The target is a rhodanese domain-containing protein from Chitinophagaceae.

Target sequence: MKSISAQELSGWNRDEMPFELLDVREAFEREAYNIGGIHIPLSELNTRRNEIPTDKPVVVYCEKGIRSMIAIQRLGSFENLINLTGGVSNLRKQSGR

Starting nanobody, numbered sequentially along the chain: QVQLVESGGGLVQAGGSLRLSCAASGRTFRIRIMAWFRRAPGKEREFVAAISMKSGGTYYTDSVKGRFTISRDHAKNTVSLQMNSLRPEDTAVYYCAAYGKRGGYSSRDQSWGQGTRVTVSA

The predicted pose of the binder on its target:
Amino acid sequence: MKSISAQELSGWNRDEMPFELLDVREAFEREAYNIGGIHIPLSELNTRRNEIPTDKPVVVYCEKGIRSMIAIQRLGSFENLINLTGGVSNLRKQSGR
Amino acid sequence: QVQLVESGGGLVQAGGSLRLSCAASGRTFRIRIMAWFRRAPGKEREFVAAISMKSGGTYYTDSVKGRFTISRDHAKNTVSLQMNSLRPEDTAVYYCAAYGKRGGYSSRDQSWGQGTRVTVSA
């Protein structure tokens, strides 16, 4: 499974890499801590597959990196999905927020 | 408004090397990132490597790390992909892409070349 660390993702942001974020958390989690991207809760992935781009890397994230791994496995036909290791929990630790 | 021309594809035996080049022309001052994607038979396009024209930072998909090197050539707005230790699974059409300033999560400001075929025989 392809993955990216919070530190590597910060480098992608700094360099303006043309990636997309995919948040598979529930709405209350996104409202509590929102780093952007397309929001498709895990239960809605199959019916909303058309919203996921195929022309750039897509960094799939959740709180701890587990639900996002499940999402990537379900989306097996997509070739550019990347798991955010440790989820937004790790990203928050890196930023001190 | 940016035109991309790939070159350097061909047939090579496993373990061999190839160097791909991509020349950009047109409104090249807008380019922030140049990248390589590949499409293997029966698959969708896969991200391979990218280089920031601003910082020179490089990014690779896991399967090519340590084997492929993306770089800028001496010619401005030309990038190369040095592919070493080639494997049959690297067989694909390789596409060059150029991206302008990131506009959120939109792909609006991107250009693609026509592709160059790489075949790696066992």

No experiments stand behind these structures or binding outcomes; all are computed predictions.

Q: In Y99F+S106T, the original tyrosine packs against target P18 and hydrogen-bonds to target D55's backbone, while the serine grazes target K56. Is the predicted binding stronger or weaker than at the start?

A: Weaker, with no reliable pose. Losing the tyrosine's hydrogen bond may contribute in this setting, but neither substitution is tested alone.

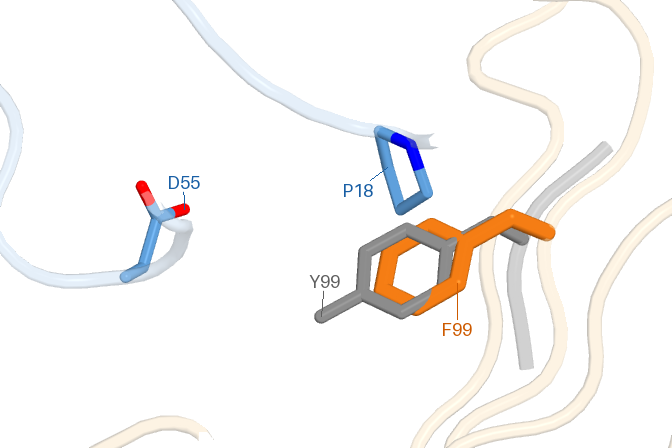
Y99F beside target P18 and D55, with the old side chain gray, the new one orange and target residues blue. These views use one predicted model apiece and draw its polar contacts as dashes; the discussion ignores those that don't recur across predictions.

Q: I33F+Y99V replaces an isoleucine lying against target M17 and P18, and the same tyrosine. How does this mutant compare with the start?

A: It is predicted to bind more weakly and cannot be placed confidently. Enlarging one side chain while shrinking the other may spoil the fit around target P18.

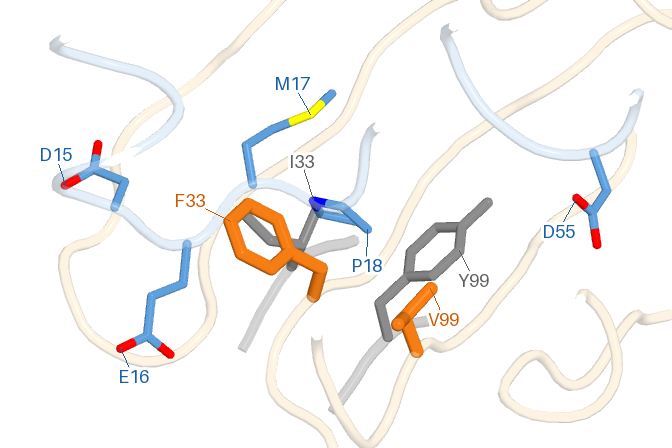
I33F+Y99V with target D15, E16, M17, P18 and D55.

Q: I33T alone puts a smaller, polar residue where isoleucine meets target M17 and P18. Does it cost any binding?

A: No, predicted binding improves, making this the current lead. Threonine still touches target P18 and adds a hydrogen bond to target E16's backbone. A small hydroxyl-bearing side chain probably suits that backbone's polar groups.

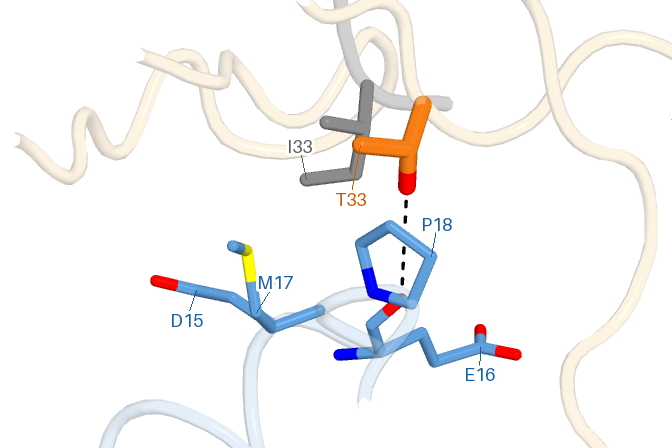
I33T with target D15, E16, M17 and P18.

Q: Y99F+G100F+S107R changes the tyrosine touching target P18 and D55, plus two CDR3 residues without steady contacts. Is it stronger or weaker than the current lead?

A: Weaker, by prediction. Binder F99 retains target P18 but cannot hydrogen-bond to target D55, and binder E46 loses its salt bridge to target K2 while approaching target E79. Lost polar contacts and charge repulsion may be responsible.

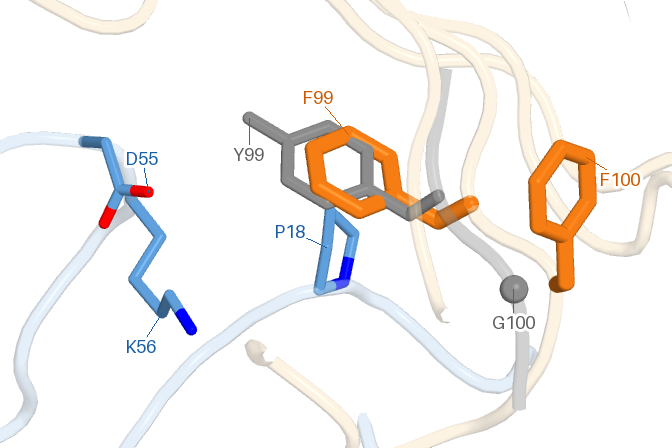
Y99F+G100F with target P18, D55 and K56.

Q: F29S+K54R alters a CDR1 residue with no steady contact and a CDR2 lysine that brushes target E16. How does it bind compared with the current lead?

A: About equally in the prediction, so the lead stays. Binder R54 forms a salt bridge with target E16, but an added charge pair need not improve the whole interface.

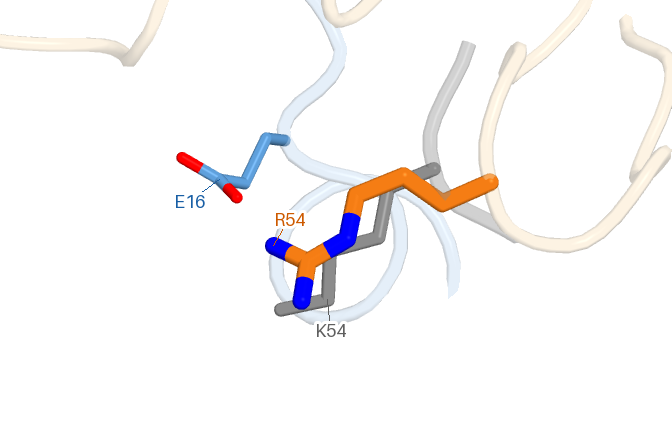
K54R with target E16.

Q: T33Y+S55D replaces the threonine contacting target E16 and P18, and a serine hydrogen-bonded to target D15. Does binding pay a price?

A: Yes, a large predicted one, and no dependable pose emerges. Tyrosine may be too bulky, and the new aspartate may repel target D15.

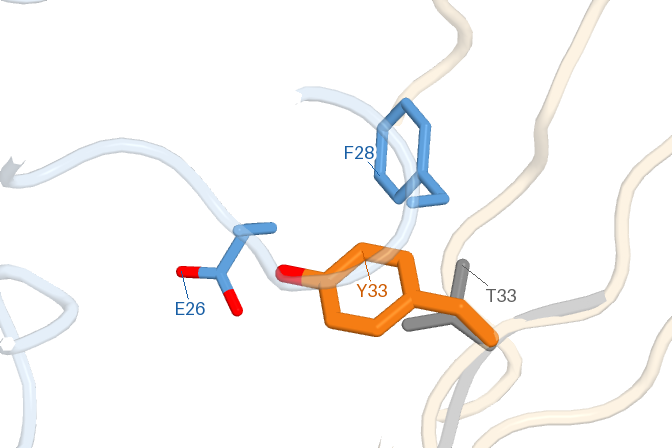
T33Y with target E26 and F28, the old binder laid onto the new pose.

Q: In R102N+G104E, the arginine hydrogen-bonds to target N13 and rests on target E16 and F19; the glycine has no steady partner. Is the mutant stronger or weaker?

A: Neither; predicted binding roughly matches the current lead, which stays. Binder N102 packs against target E16 and bonds to it through the backbone, while binder Y105 picks up target F19, perhaps compensating for the arginine.

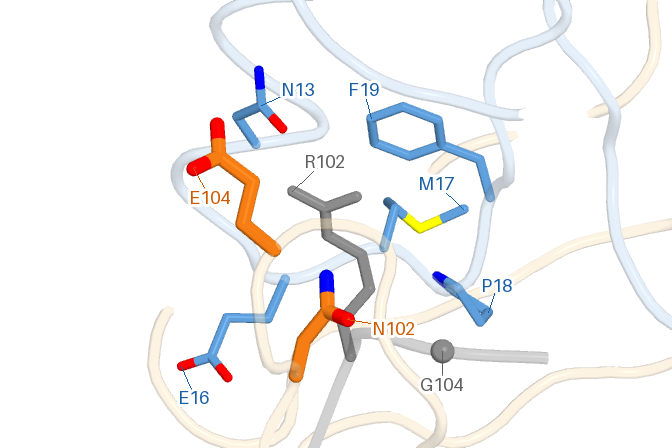
R102N+G104E with target N13, E16, M17, P18 and F19.

Q: A50M lengthens a CDR2 side chain resting on target M17. How does it compare with the current lead?

A: Modelled binding is about the same, and it is not kept. Methionine reaches target W12, M17 and P18, but binder F47 loses target M17 and binder T33 loses its hydrogen bond. The gains and losses seem to cancel.

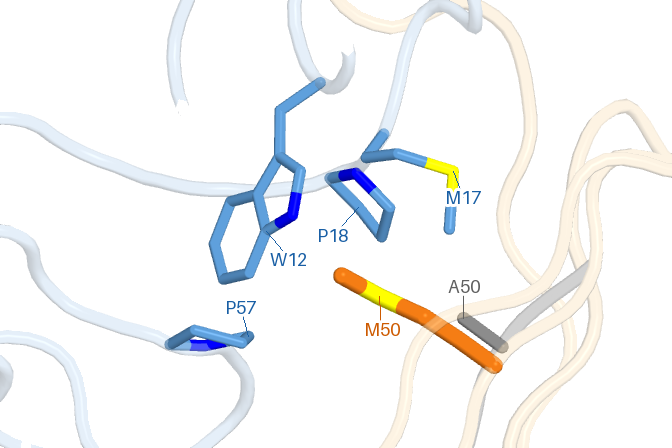
A50M with target W12, M17, P18 and P57.

Q: A50V+K101Y+G104E changes that alanine on target M17, a lysine grazing target E16 and the unengaged glycine. Does it cost anything?

A: Yes, predicted binding falls. Valine touches target M17 and P18, while the other new residues find no steady partners. Binder T33 and F47 lose the same contacts as with A50M, so those losses alone do not explain the drop. Binder F37 also leaves target K56.

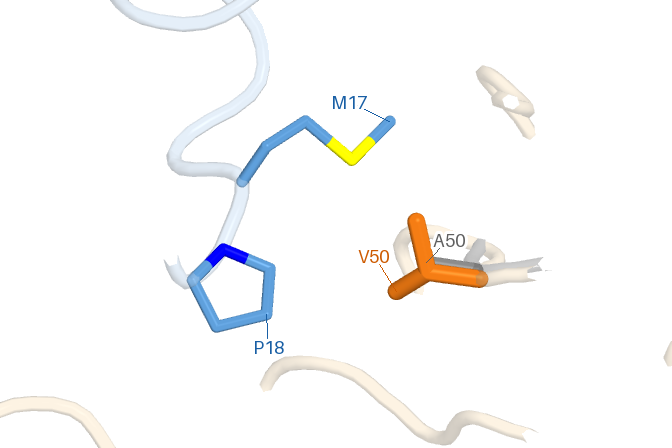
A50V with target M17 and P18.

Q: A50V+R102V+Y105F replaces the alanine on target M17, the arginine on target N13, E16 and F19, and a CDR3 tyrosine skimming target E20 and G37. Is it stronger or weaker than the current lead?

A: Much weaker in the prediction, and its placement is uncertain. Valine cannot make the arginine's side-chain hydrogen bonds, which may matter beside these polar residues, but the three effects cannot be separated.

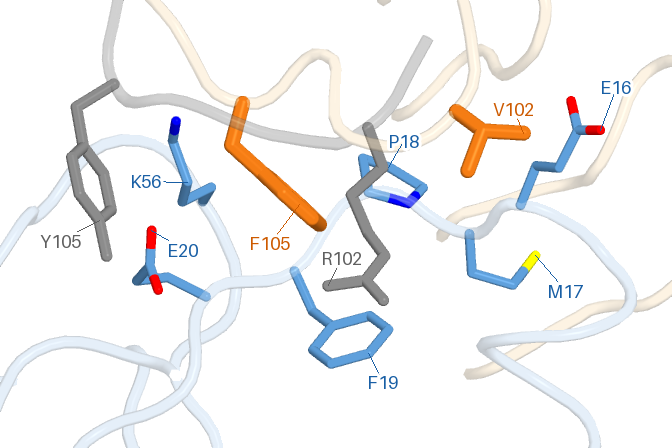
Y105F+R102V with target E16, P18, F19 and E20, the old binder laid onto the new pose.

Q: Y59R+R102F+Q110L replaces a CDR2 tyrosine contacting target G11, W12, D15 and M17, the same arginine, and a glutamine hydrogen-bonded to target D55. How does it compare with the current lead?

A: It is predicted to bind far more weakly, with no trustworthy pose. All three original residues make hydrogen bonds as well as packing contacts, so any of these substitutions could contribute.

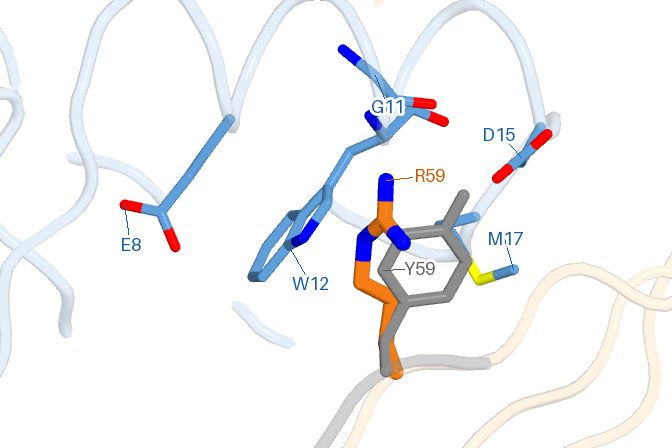
Y59R with target E8, G11, W12, D15 and M17.

Q: K101R+Q110E changes the CDR3 lysine brushing target E16 and the glutamine bonded to target D55. Does it cost any binding?

A: No, predicted binding rises, and this becomes the current lead. Binder R101 only grazes target E16, E110 has no lasting partner, and binder Y99 loses its hydrogen bond to target D55. Meanwhile, binder T33 bonds to target D15's backbone and binder R102's backbone bonds to target E16. The gain may come from these indirect changes.

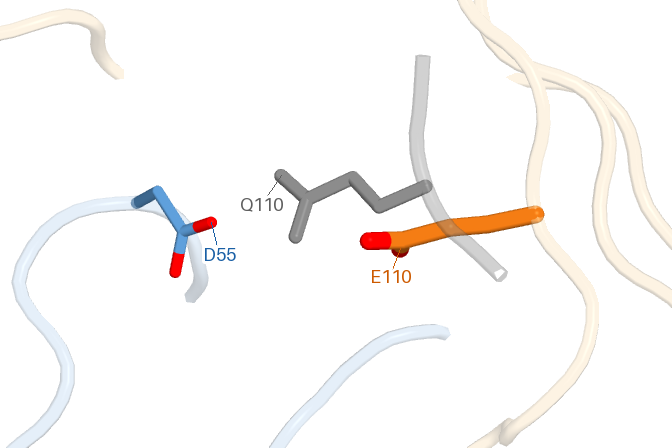
Q110E with target D55.

Q: R30S+K54R+Y99F alters two residues now without steady contacts, in CDR1 and CDR2, and the tyrosine resting on target P18. Is the mutant stronger or weaker?

A: Stronger by prediction, so it takes over as the current lead. Binder F99 lies against target P18 and K56, and binder E110 gains a salt bridge to that lysine. Binder S30 stays unengaged, and R54 just reaches target E16. Y99F may be tolerated here because the tyrosine's hydrogen bond is already gone.

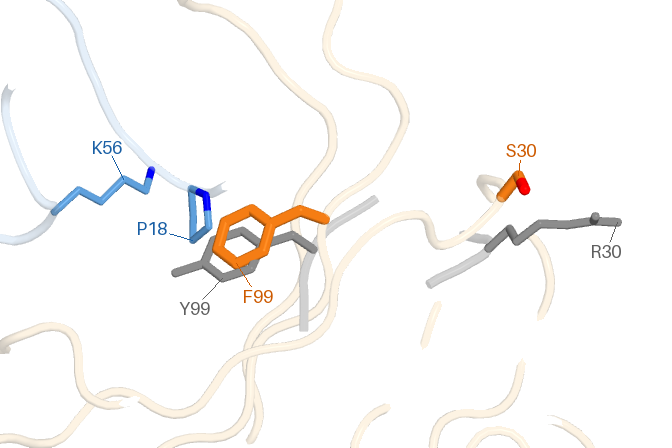
Y99F+R30S with target P18 and K56.

Q: S55R+G100Q+R108Y replaces the serine bonded to target D15, a glycine grazing target E16 and a CDR3 arginine bonded to the backbone of target E16 and M17. How does it bind compared with the current lead?

A: Far more weakly in the computation, with no convincing pose. Removing the arginine's hydrogen bonds and positive charge from this acidic loop may hurt, as may crowding at binder position 55.

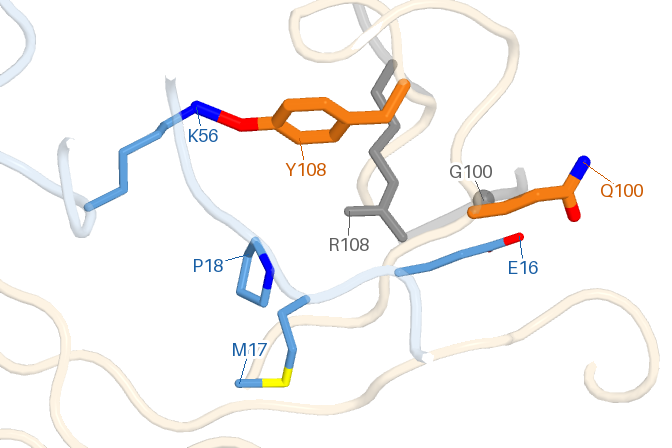
R108Y+G100Q with target E16, M17, P18 and K56.

Q: G100F+S107R changes the glycine grazing target E16 and a CDR3 serine with no steady partner. Does binding pay a price?

A: No, predicted binding improves, and this becomes the current lead. Binder F100 merely brushes target E16 and R107 finds no lasting partner, so their own contacts do not explain the gain. The pose shifts: binder R32 and S52 gain contacts with target D15, and binder F47 bonds backbone to backbone with target D55. Both substitutions appear with Y99F in an earlier, weaker mutant, so their effect seems to depend on the surrounding sequence.

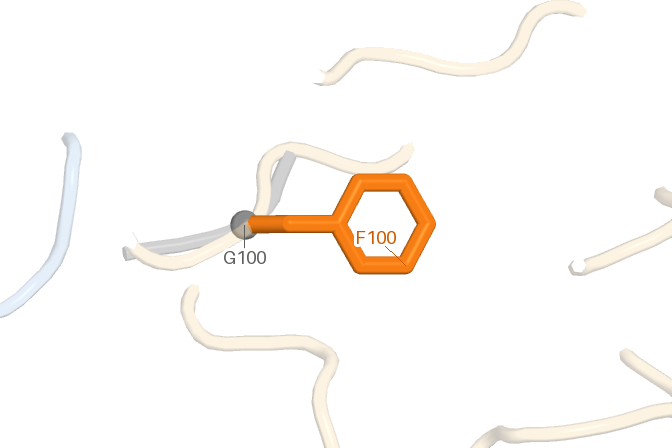
G100F, with the old binder laid onto the new pose and no target residue near enough to draw.

Q: T33I+R54K+D109E replaces the threonine bonded to target D15's backbone, an arginine lying against target R14 and salt-bridged to target D15, and an unengaged CDR3 aspartate. Is it stronger or weaker than the current lead?

A: Far weaker by prediction, and the pose shifts. Binder I33 rests on target M17 without the hydrogen bond, K54 and E109 have no steady partners, and binder F37 and F47 leave target P18. Losing both links to target D15 is a plausible cause.

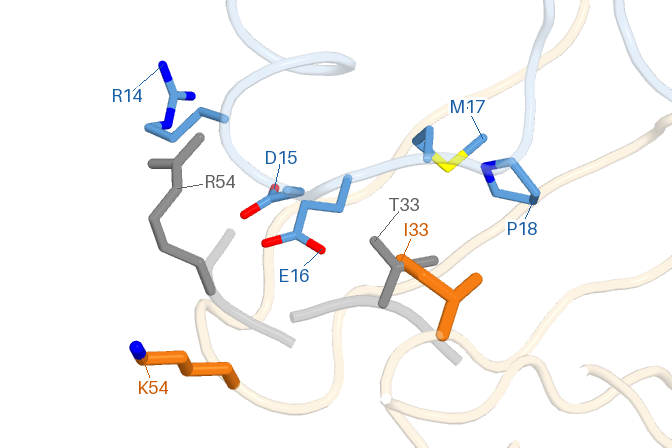
T33I+R54K with target R14, D15, E16, M17 and P18.

The best design carries R30S+I33T+K54R+Y99F+G100F+K101R+S107R+Q110E. It is predicted to bind far better than the start, with a confidently modelled interface.

Final sequence: QVQLVESGGGLVQAGGSLRLSCAASGRTFSIRTMAWFRRAPGKEREFVAAISMRSGGTYYTDSVKGRFTISRDHAKNTVSLQMNSLRPEDTAVYYCAAFFRRGGYSRRDESWGQGTRVTVSA

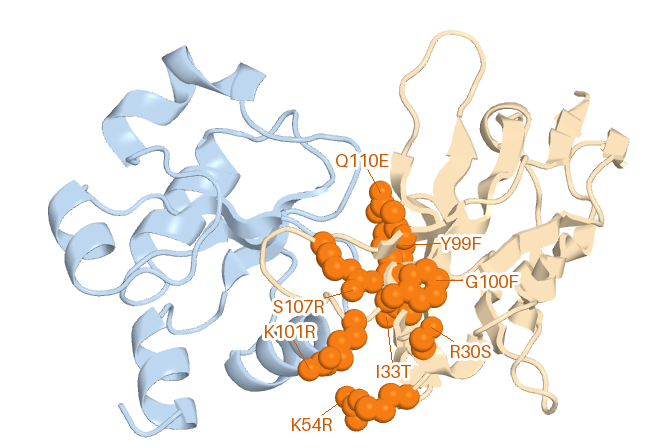
The final complex, with the target pale blue, the binder pale orange and side chains that differ from the start as orange spheres.

The predictions favor a binder that meets the target's loop around M17 with two kinds of chemistry. Acidic target D15 and E16 suit hydrogen-bond donors and positive charges, supplied by binder R32, T33, S52, R54 and R102. Threonine at position 33 is the only substitution shown to help on its own. Nonpolar target M17 and P18 suit binder F37, F47, A50, Y59 and F99, with the tyrosine also reaching target W12, P57 and I82. Binder Y59, the Y60 backbone and D62 hold target K2 through polar contacts.

The predictions disfavor mutants with an aromatic residue at binder position 33, a nonpolar one at 102 or a charged one at 55, and those that replace binder Y59 or R108. Each of these warnings comes from combined substitutions, so none isolates a single cause.